Substitutions in a nanobody designed against a Streptomyces KTSC domain protein

The target was a KTSC domain-containing protein from Streptomyces, possibly a single domain of the full protein. The site comprised aromatic residues on its strands, a neighbouring helix and the basic loop following that helix.

Target sequence: MAAVSSVDQATPDTSAAGGVLLHEQVRSSNVRSVGYSPEERVLEVAFHSGGVYRYDNVPADVHRALMRAPSKGGFLARSVKGRYSYRQVSG

Starting nanobody sequence: EVQLVESGGGLVQAGGSLRLSCAASGFTVSSSYMGWYRQAPGKQRVVVASIFSDGSTHYPDSVKGRFTISRDNAKNTVYLQMNSLKPEDTAVYYCAKDDPSYLHRWHWGQGTQVTVSS

Modelled complex:
């Protein structure tokens, strides 16, 4: 587990396929940063533990709710886990 | 120890129905976050049904209206009722229990094969 990697180091690659999502830093014990593409409906979450995960078919309103949630980790466990398929893309 | 044993898979014709069972031990299903996932060869494992601690459910659009998750607390068992089956539903189906220690971890059963013929 690459627990020390910074999630802000996501490469700003503008290639057409699987492009880099710009991340917003958040205040959370578990989550370092969040990226979202409304065009692709892809949510990307970088964790302080070092893993980066992409979640597929995530509606824009779910992303907005995550960003407003008082506990980002709690929101992910309650409202994302088991609803959207995902893959680890880094970590 | 958490154990999940799936059963009820088999060969079924398109348009048919099948009910999968997941017998659980080592925990109580009544207040547990449970789900069904499926994996076709060469594809990632994807969620097809979830039942949350409060009893609410969630389904992806691909199976909504055709699949129903339920639980029988007396038998400590979770079910997946699959109706109007299509060849694209062919996969190994896995029962899953939430592992709250890690966001991306589940306890998995061994899986049961479902094959839908045209």
């Amino acid at each position: 587990m690459a627990a020390v990697s910074s999630v802000d180091q996501a490469t700003p690659d503008t290639s057409a396929a699987g492009g880099v999502l710009l991340h917003e830093q958040v205040r959370s014990s578990n989550v370092r940063s969040v990226g979202y593409s409304p065009e692709e409906r892809v949510l990307e979450v970088a964790f302080h533990s070092g893993g980066v995960y992409r979640y597929d078919n995530v509606p824009a309103d779910v992303h907005r709710a995550l960003m407003r949630a008082p506990s980002k980790g709690g929101f992910l466990a309650r409202s994302v886990k088991g609803r959207y398929s995902y893959r680890q893309v880094s970590g | 120890e958490v154990q999940l044993v799936e059963s009820g898979g088999g060969l079924v014709q398109a348009g048919g129905s099948l009910r999968l069972s997941c017998a659980a031990s080592g925990f109580t299903v009544s207040s547990s976050y449970m789900g069904w996932y499926r994996q076709a060869p060469g594809k990632q494992r994807v969620v097809v049904a979830s039942i949350f601690s409060d009893g609410s459910t969630h389904y992806p659009d691909s199976v909504k209206g055709r699949f129903t998750i339920s639980r029988d607390n007396a038998k400590n068992t979770v079910y997946l009722q699959m109706n109007s089956l299509k060849p694209e539903d062919t996969a190994v189906y896995y029962c899953a229990k939430d592992d709250p220690s890690y966001l991306h971890r589940w306890h998995w059963g061994q899986g049961t094969q479902v094959t839908v013929s045209s």

All structures and changes in binding were computed from models of the complex, and none was measured. Numbering is sequential along each chain and follows no antibody scheme.

In the starting model, CDR3 of the binder placed Leu103 against target Phe47, Leu76 and Ala77, and His104 among target Phe47, Tyr53, Tyr55 and Tyr86. All three CDRs met the target loop from Lys81 to Arg83. Each round modified the best design so far, termed the template.

In round 1, asparagine in place of Tyr102 in CDR3 was predicted to be advantageous. Both residues made a backbone hydrogen bond to target Lys81, while binder Leu103 lost its packing and hydrogen bond with that lysine. The contacts did not explain the gain. The variant became the template.

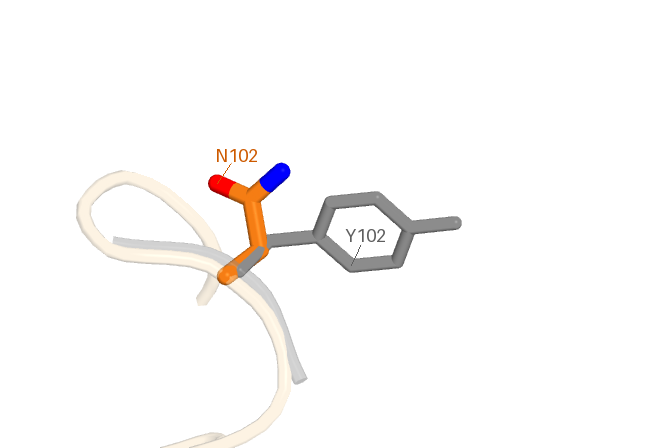
Asparagine (orange) in place of Tyr102 (gray), with no target residue, blue in other close-ups, near enough to be drawn. Only one of the repeated predictions is pictured each time, with dashes for its possible hydrogen bonds; a bond that most other predictions lack is treated as absent in the text.

Round 2 combined leucine in place of Phe52 in CDR2 with phenylalanine in place of His104, and was predicted to be severely damaging. Phe52 had rested against target Arg83. His104 had packed among the target's aromatic rings, with a side-chain hydrogen bond to Tyr55 and a backbone one to Tyr86. The variant could not be placed reliably on the target, and the two effects could not be separated.

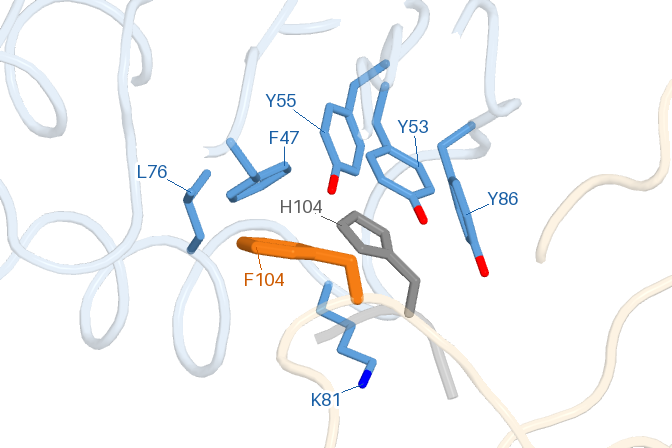
Phenylalanine in place of His104, with target Phe47, Tyr53, Tyr55 and Tyr86.

Tyrosine in place of His104, tested alone in round 3, was predicted to be highly damaging. No dependable binding geometry emerged. Tyrosine is aromatic and can form hydrogen bonds, but its hydroxyl lies farther out than histidine's ring nitrogens and may have been poorly placed for target Tyr55.

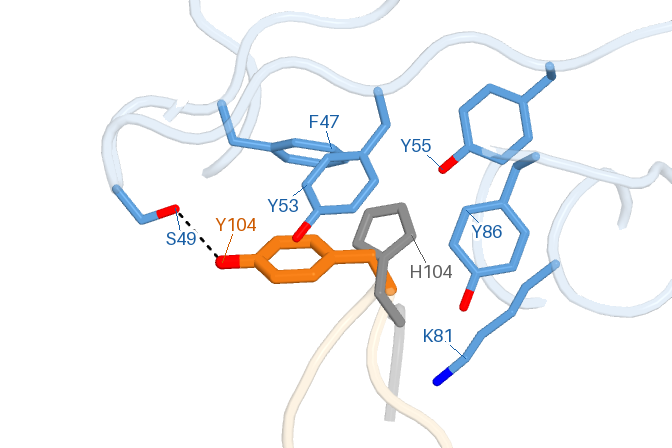
Tyrosine in place of His104, with target Phe47, Ser49, Tyr53, Tyr55 and Tyr86.

In round 4, methionine in place of His104 was predicted to be severely damaging. The binder's placement was again uncertain. A flexible, nonpolar chain presumably replaced neither the flat ring nor its hydrogen bond to target Tyr55.

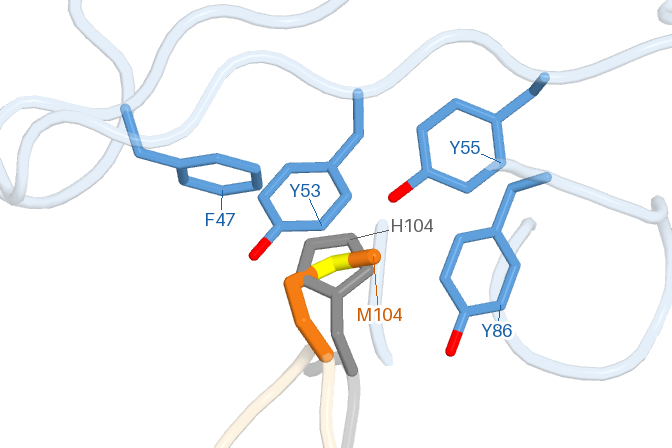
Methionine in place of His104, with target Phe47, Tyr53, Tyr55 and Tyr86.

Round 5 introduced tryptophan in place of His104 and histidine in place of Trp106, a CDR3 pair predicted to be damaging. Trp104 still lay against target Phe47 and Tyr53 but lacked the hydrogen bonds to Tyr55 and Tyr86. Whereas Trp106 had covered target Lys81 and Gly82, His106 packed and hydrogen-bonded with Tyr86. The binder shifted, gaining some contacts with the target loop while its Tyr33 and Asp99 lost their hydrogen bonds there. Neither substitution could be held solely responsible.

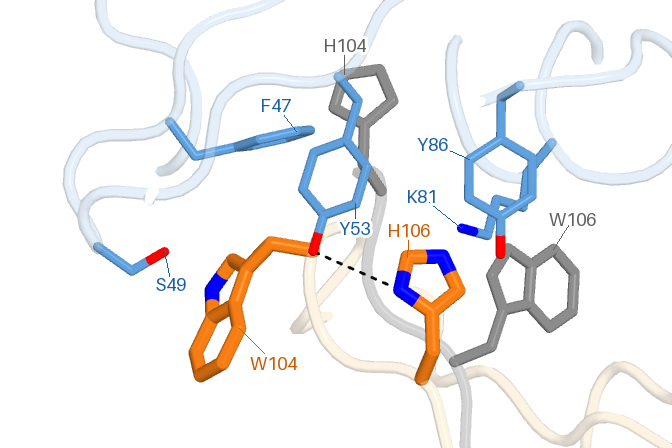
Tryptophan in place of His104 and histidine in place of Trp106, with the old binder overlaid on the new pose near target Phe47, Tyr53, Lys81 and Tyr86.

In round 6, leucine in place of Tyr33 in CDR1 was predicted to be strongly advantageous. The tyrosine had packed against target Lys81 and hydrogen-bonded to the backbone of Lys81 and Gly82. Leucine only grazed these residues, but binder Asp98 added packing to its salt bridge with Lys81. The smaller hydrophobic side chain may have let the target loop settle against CDR3, outweighing the lost hydrogen bonds. Leu33 was carried forward.

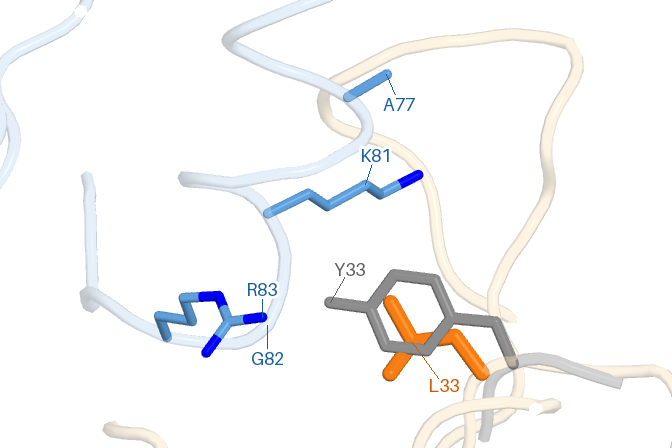
Leucine in place of Tyr33, with target Ala77, Lys81, Gly82 and Arg83.

Tyrosine in place of Asp99 in CDR3 was predicted to be tolerated in round 7, with essentially no change. The hydrogen bond to target Lys81 persisted, probably because it used the binder's backbone and did not need the acidic group. The template kept Asp99.

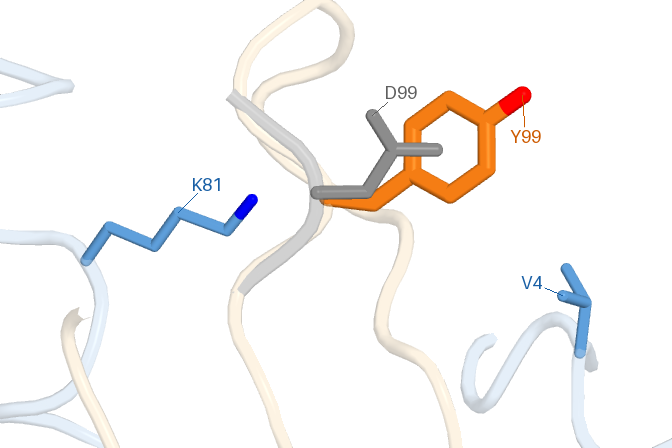
Tyrosine in place of Asp99, with the old binder overlaid on the new pose near target Val4 and Lys81.

Round 8 tested aspartate in place of Ser50 in CDR2, which was predicted to be severely damaging. Serine had hydrogen-bonded to the backbone of target Gly82, and the variant gave no reliable complex. Aspartate is larger, charged and normally unable to donate a side-chain hydrogen bond, any of which could have been unfavourable so close to the target backbone.

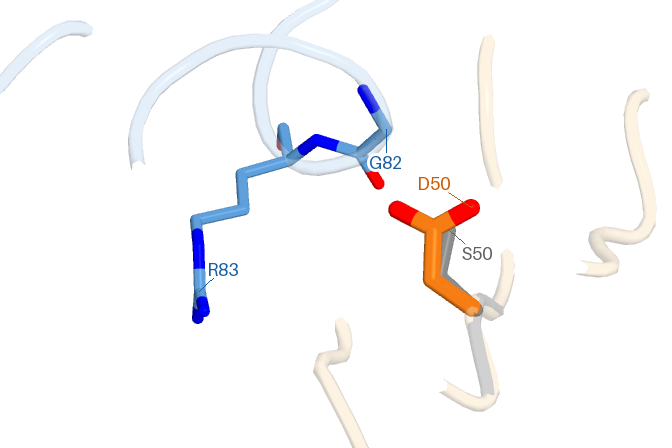
Aspartate in place of Ser50, with the variant overlaid on the earlier pose near target Gly82 and Arg83.

In round 9, valine in place of Trp106 was predicted to be highly damaging. The broad indole ring had lain across target Lys81 and Gly82, whereas valine scarcely reached Lys81. Binder Leu103 regained its backbone hydrogen bond to that lysine, but this apparently could not offset the lost packing.

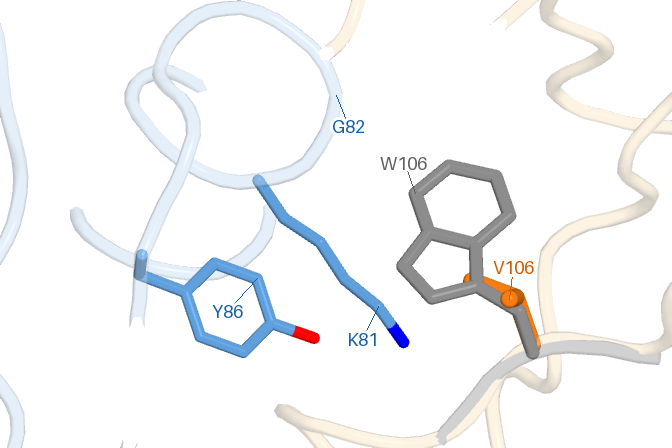
Valine in place of Trp106, with target Lys81, Gly82 and Tyr86.

Serine in place of Leu33 and tryptophan in place of His104, paired in round 10, were predicted to be severely damaging. Ser33 lacked even leucine's light contact with the target loop. Trp104 kept its packing with target Phe47 and Tyr53 and the backbone bond to Tyr86, but lost the Tyr55 hydrogen bond and the packing with Tyr55 and Tyr86. Binder Leu103 traded target Leu76 for Asn30, and CDR2 gained loop contacts. Disruption at position 104 was a plausible cause, although Ser33 may have contributed.

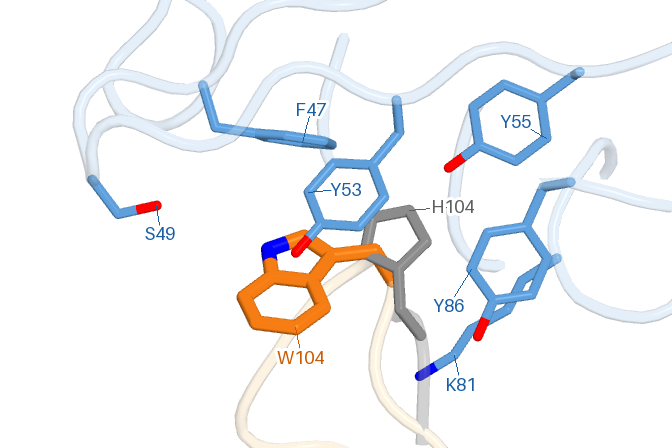
Tryptophan in place of His104, with target Phe47, Tyr53, Tyr55 and Tyr86.

Round 11 applied leucine in place of Phe52 and phenylalanine in place of His104 to the Leu33 template, and the pair was predicted to be highly damaging. Leu52 merely brushed target Arg78 and Arg83, where Phe52 had packed against Arg83. Phe104 stayed among target Phe47, Tyr53 and Tyr86 but lacked histidine's hydrogen bonds. This suggested that aromatic packing was insufficient there, though the effect of Leu52 was not isolated.

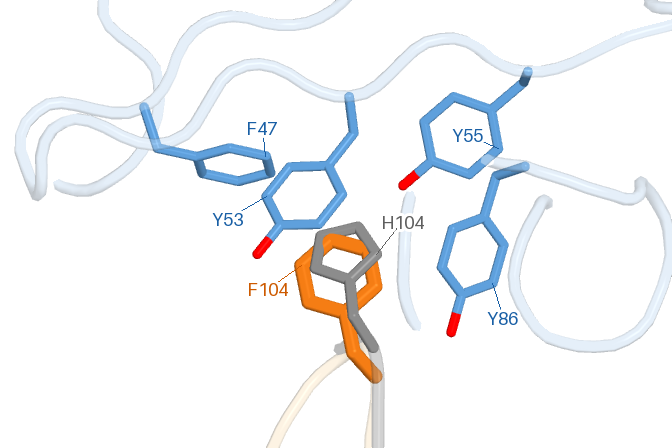
Phenylalanine in place of His104, beside target Phe47, Tyr53, Tyr55 and Tyr86.

In round 12, tryptophan in place of Leu103 was predicted to be severely damaging. Like leucine, it contacted target Phe47, Leu76 and Ala77, and it added a backbone hydrogen bond to Lys81. However, binder Asp99 and Asn102 lost their own backbone bonds to that lysine, suggesting that the bulky ring distorted CDR3.

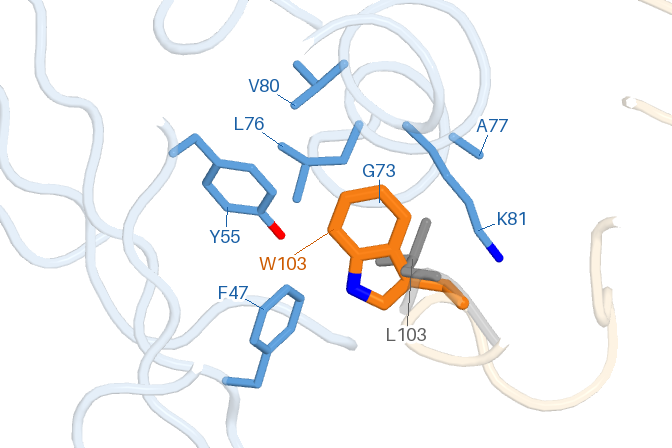
Tryptophan in place of Leu103, with target Phe47, Leu76, Ala77 and Lys81.

Proline in place of Arg105 in CDR3, examined in round 13, was predicted to be highly damaging. The backbone hydrogen bond to target Lys81 disappeared, and binder Trp106 no longer packed against that residue. Proline lacks an amide hydrogen and restricts the main chain, which could account for both losses.

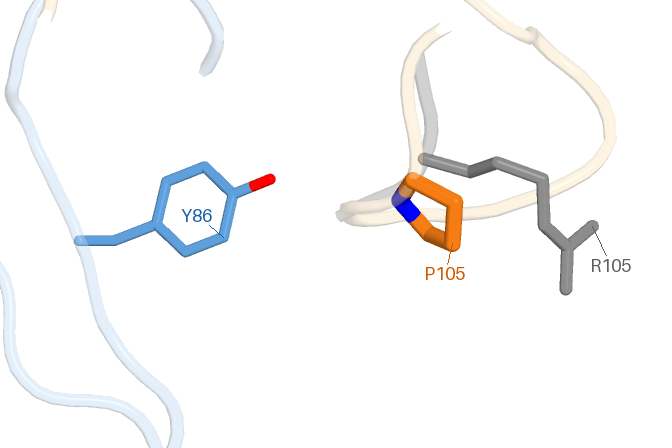
Proline in place of Arg105, with target Tyr86.

Round 14 combined lysine in place of Leu33 with methionine in place of Arg105, and was predicted to be severely damaging. Lys33 replaced leucine's glancing contact with hydrogen bonds to the backbone of target Ala77 and Lys81. Met105 kept the backbone bond to Lys81, and binder Gln44 gained contact with target Arg87. Adding a positive charge beside the basic target loop, or removing one at position 105, may have outweighed the new contacts.

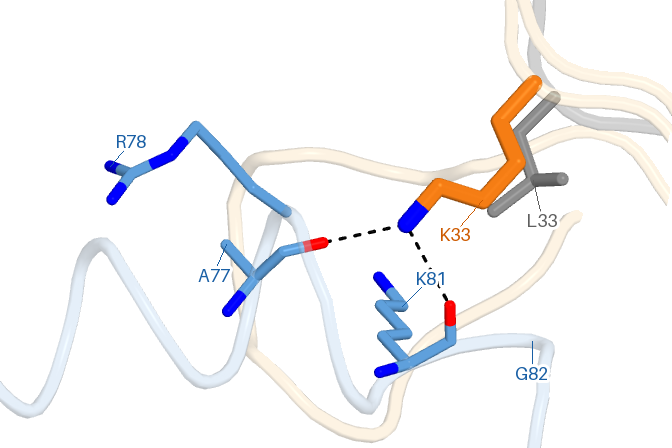
Lysine in place of Leu33, with target Ala77, Arg78, Lys81 and Gly82.

In round 15, tyrosine in place of Ser32 in CDR1 together with lysine in place of Arg105 was predicted to be advantageous. Neither residue at position 32 touched the target consistently, and Lys105 preserved both the charge and the backbone bond to target Lys81. The contacts offered no explanation, and neither substitution could be credited alone. Both entered the template.

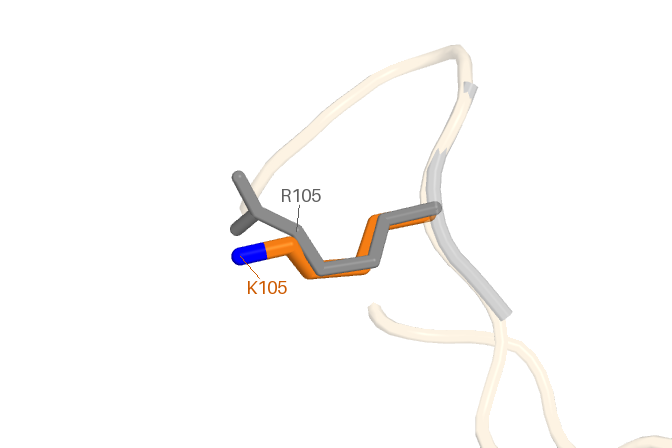
Lysine in place of Arg105, with no target residue near enough to be drawn.

Tryptophan in place of both Asp98 and Asp99 in CDR3 was predicted to be highly damaging in round 16. The aspartates had held target Lys81, Asp98 by packing and a salt bridge and Asp99 through its backbone. The variant had no well-defined placement. Since position 99 had accepted tyrosine, loss of the salt bridge was a likely factor, although the combined bulk could also have mattered.

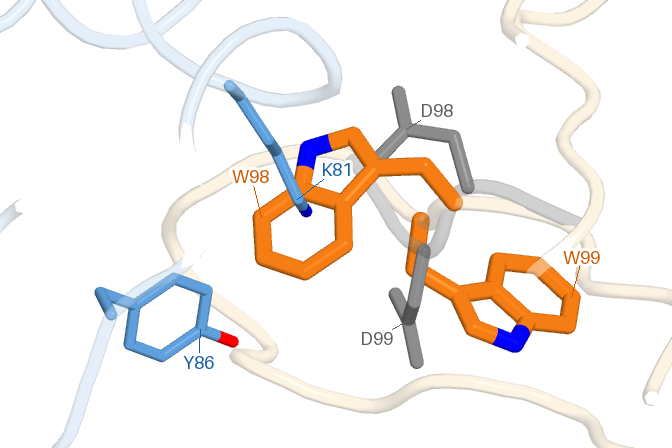
Tryptophan in place of Asp98 and Asp99, with the variant overlaid on the earlier pose near target Lys81 and Tyr86.

In round 17, asparagine in place of His104 was predicted to be severely damaging. Asparagine retained the hydrogen bonds to target Tyr55 and Tyr86 and the packing with Tyr53 and Tyr86, but no longer reached Phe47. Together with the earlier variants, this suggested that the site needed both a compact ring and a well-placed polar atom.

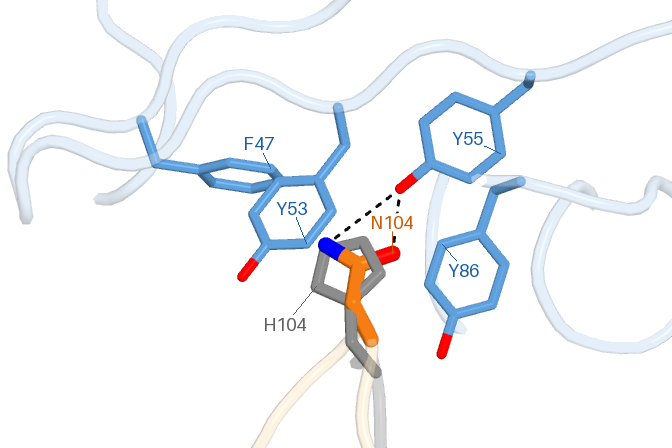
Asparagine in place of His104, with target Phe47, Tyr53, Tyr55 and Tyr86.

Round 18 tested isoleucine in place of Lys105, which was predicted to be damaging. The backbone bond to target Lys81 remained, so the contacts did not account for the result. A preference for a long, positively charged side chain would fit all the variants at this position.

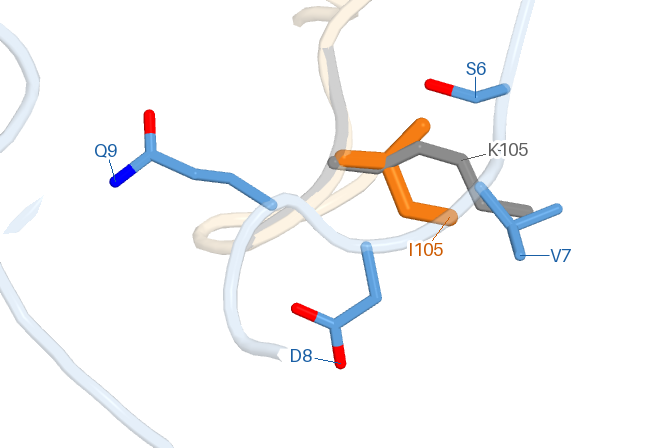
Isoleucine in place of Lys105, with the old binder overlaid on the new pose near target Ser6, Val7, Asp8 and Gln9.

In round 19, glutamate in place of Asp99 was predicted to be tolerated, with no appreciable gain or loss. The longer side chain kept the negative charge, and the backbone bond to target Lys81 was unchanged. The template retained Asp99.

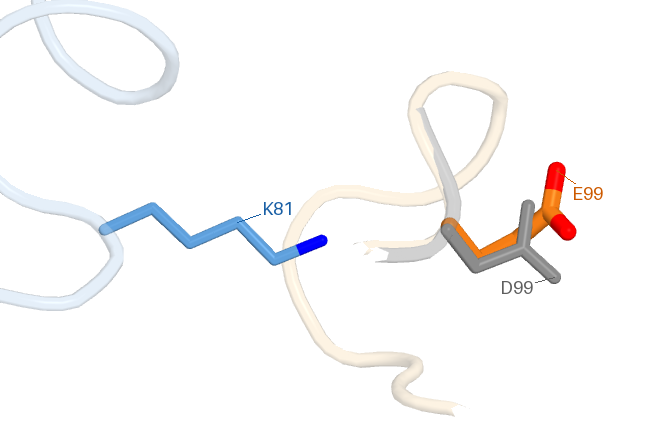
Glutamate in place of Asp99, with target Lys81.

The best design overall was the template from round 15, which differed from the start by Tyr32, Leu33, Asn102 and Lys105. Together these were predicted to be strongly advantageous, and the interface was modelled with confidence.

Final nanobody sequence: EVQLVESGGGLVQAGGSLRLSCAASGFTVSSYLMGWYRQAPGKQRVVVASIFSDGSTHYPDSVKGRFTISRDNAKNTVYLQMNSLKPEDTAVYYCAKDDPSNLHKWHWGQGTQVTVSS

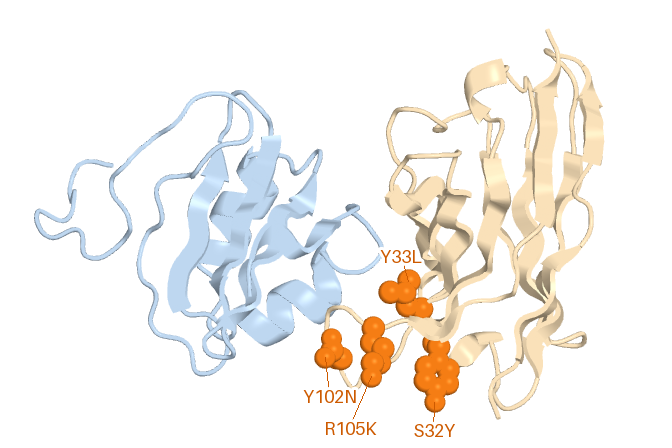
The whole final complex, with the target pale blue, the binder pale orange and the side chains that differ from the start as orange spheres.

The predictions favoured a binder that engaged both the aromatic patch and the basic loop of the target. At the patch, they preferred histidine at binder position 104, packing with target Phe47, Tyr53 and Tyr86 while hydrogen-bonding to Tyr55. Every variant that replaced it fared worse. Beside it, leucine at 103 suited target Phe47, Leu76 and Ala77 far better than tryptophan did.

Around target Lys81 and Gly82, the favoured binder supplied an acidic Asp98, a broad aromatic Trp106, a small hydroxyl-bearing Ser50, a modest hydrophobic Leu33 and backbone hydrogen bonds from positions 99, 102 and 105. Position 99 accepted aspartate, glutamate or tyrosine, while 102 did better with asparagine than tyrosine and 105 did best with a basic residue. Binder Phe52 and His58 lay against target Arg83, and framework Val46 and Val47 against target Ser85, although none was tested alone. The predictions argued against aspartate at 50, added bulk at 103, proline or isoleucine at 105 and a small side chain at 106, and they did not reward extra hydrogen bonds for their own sake.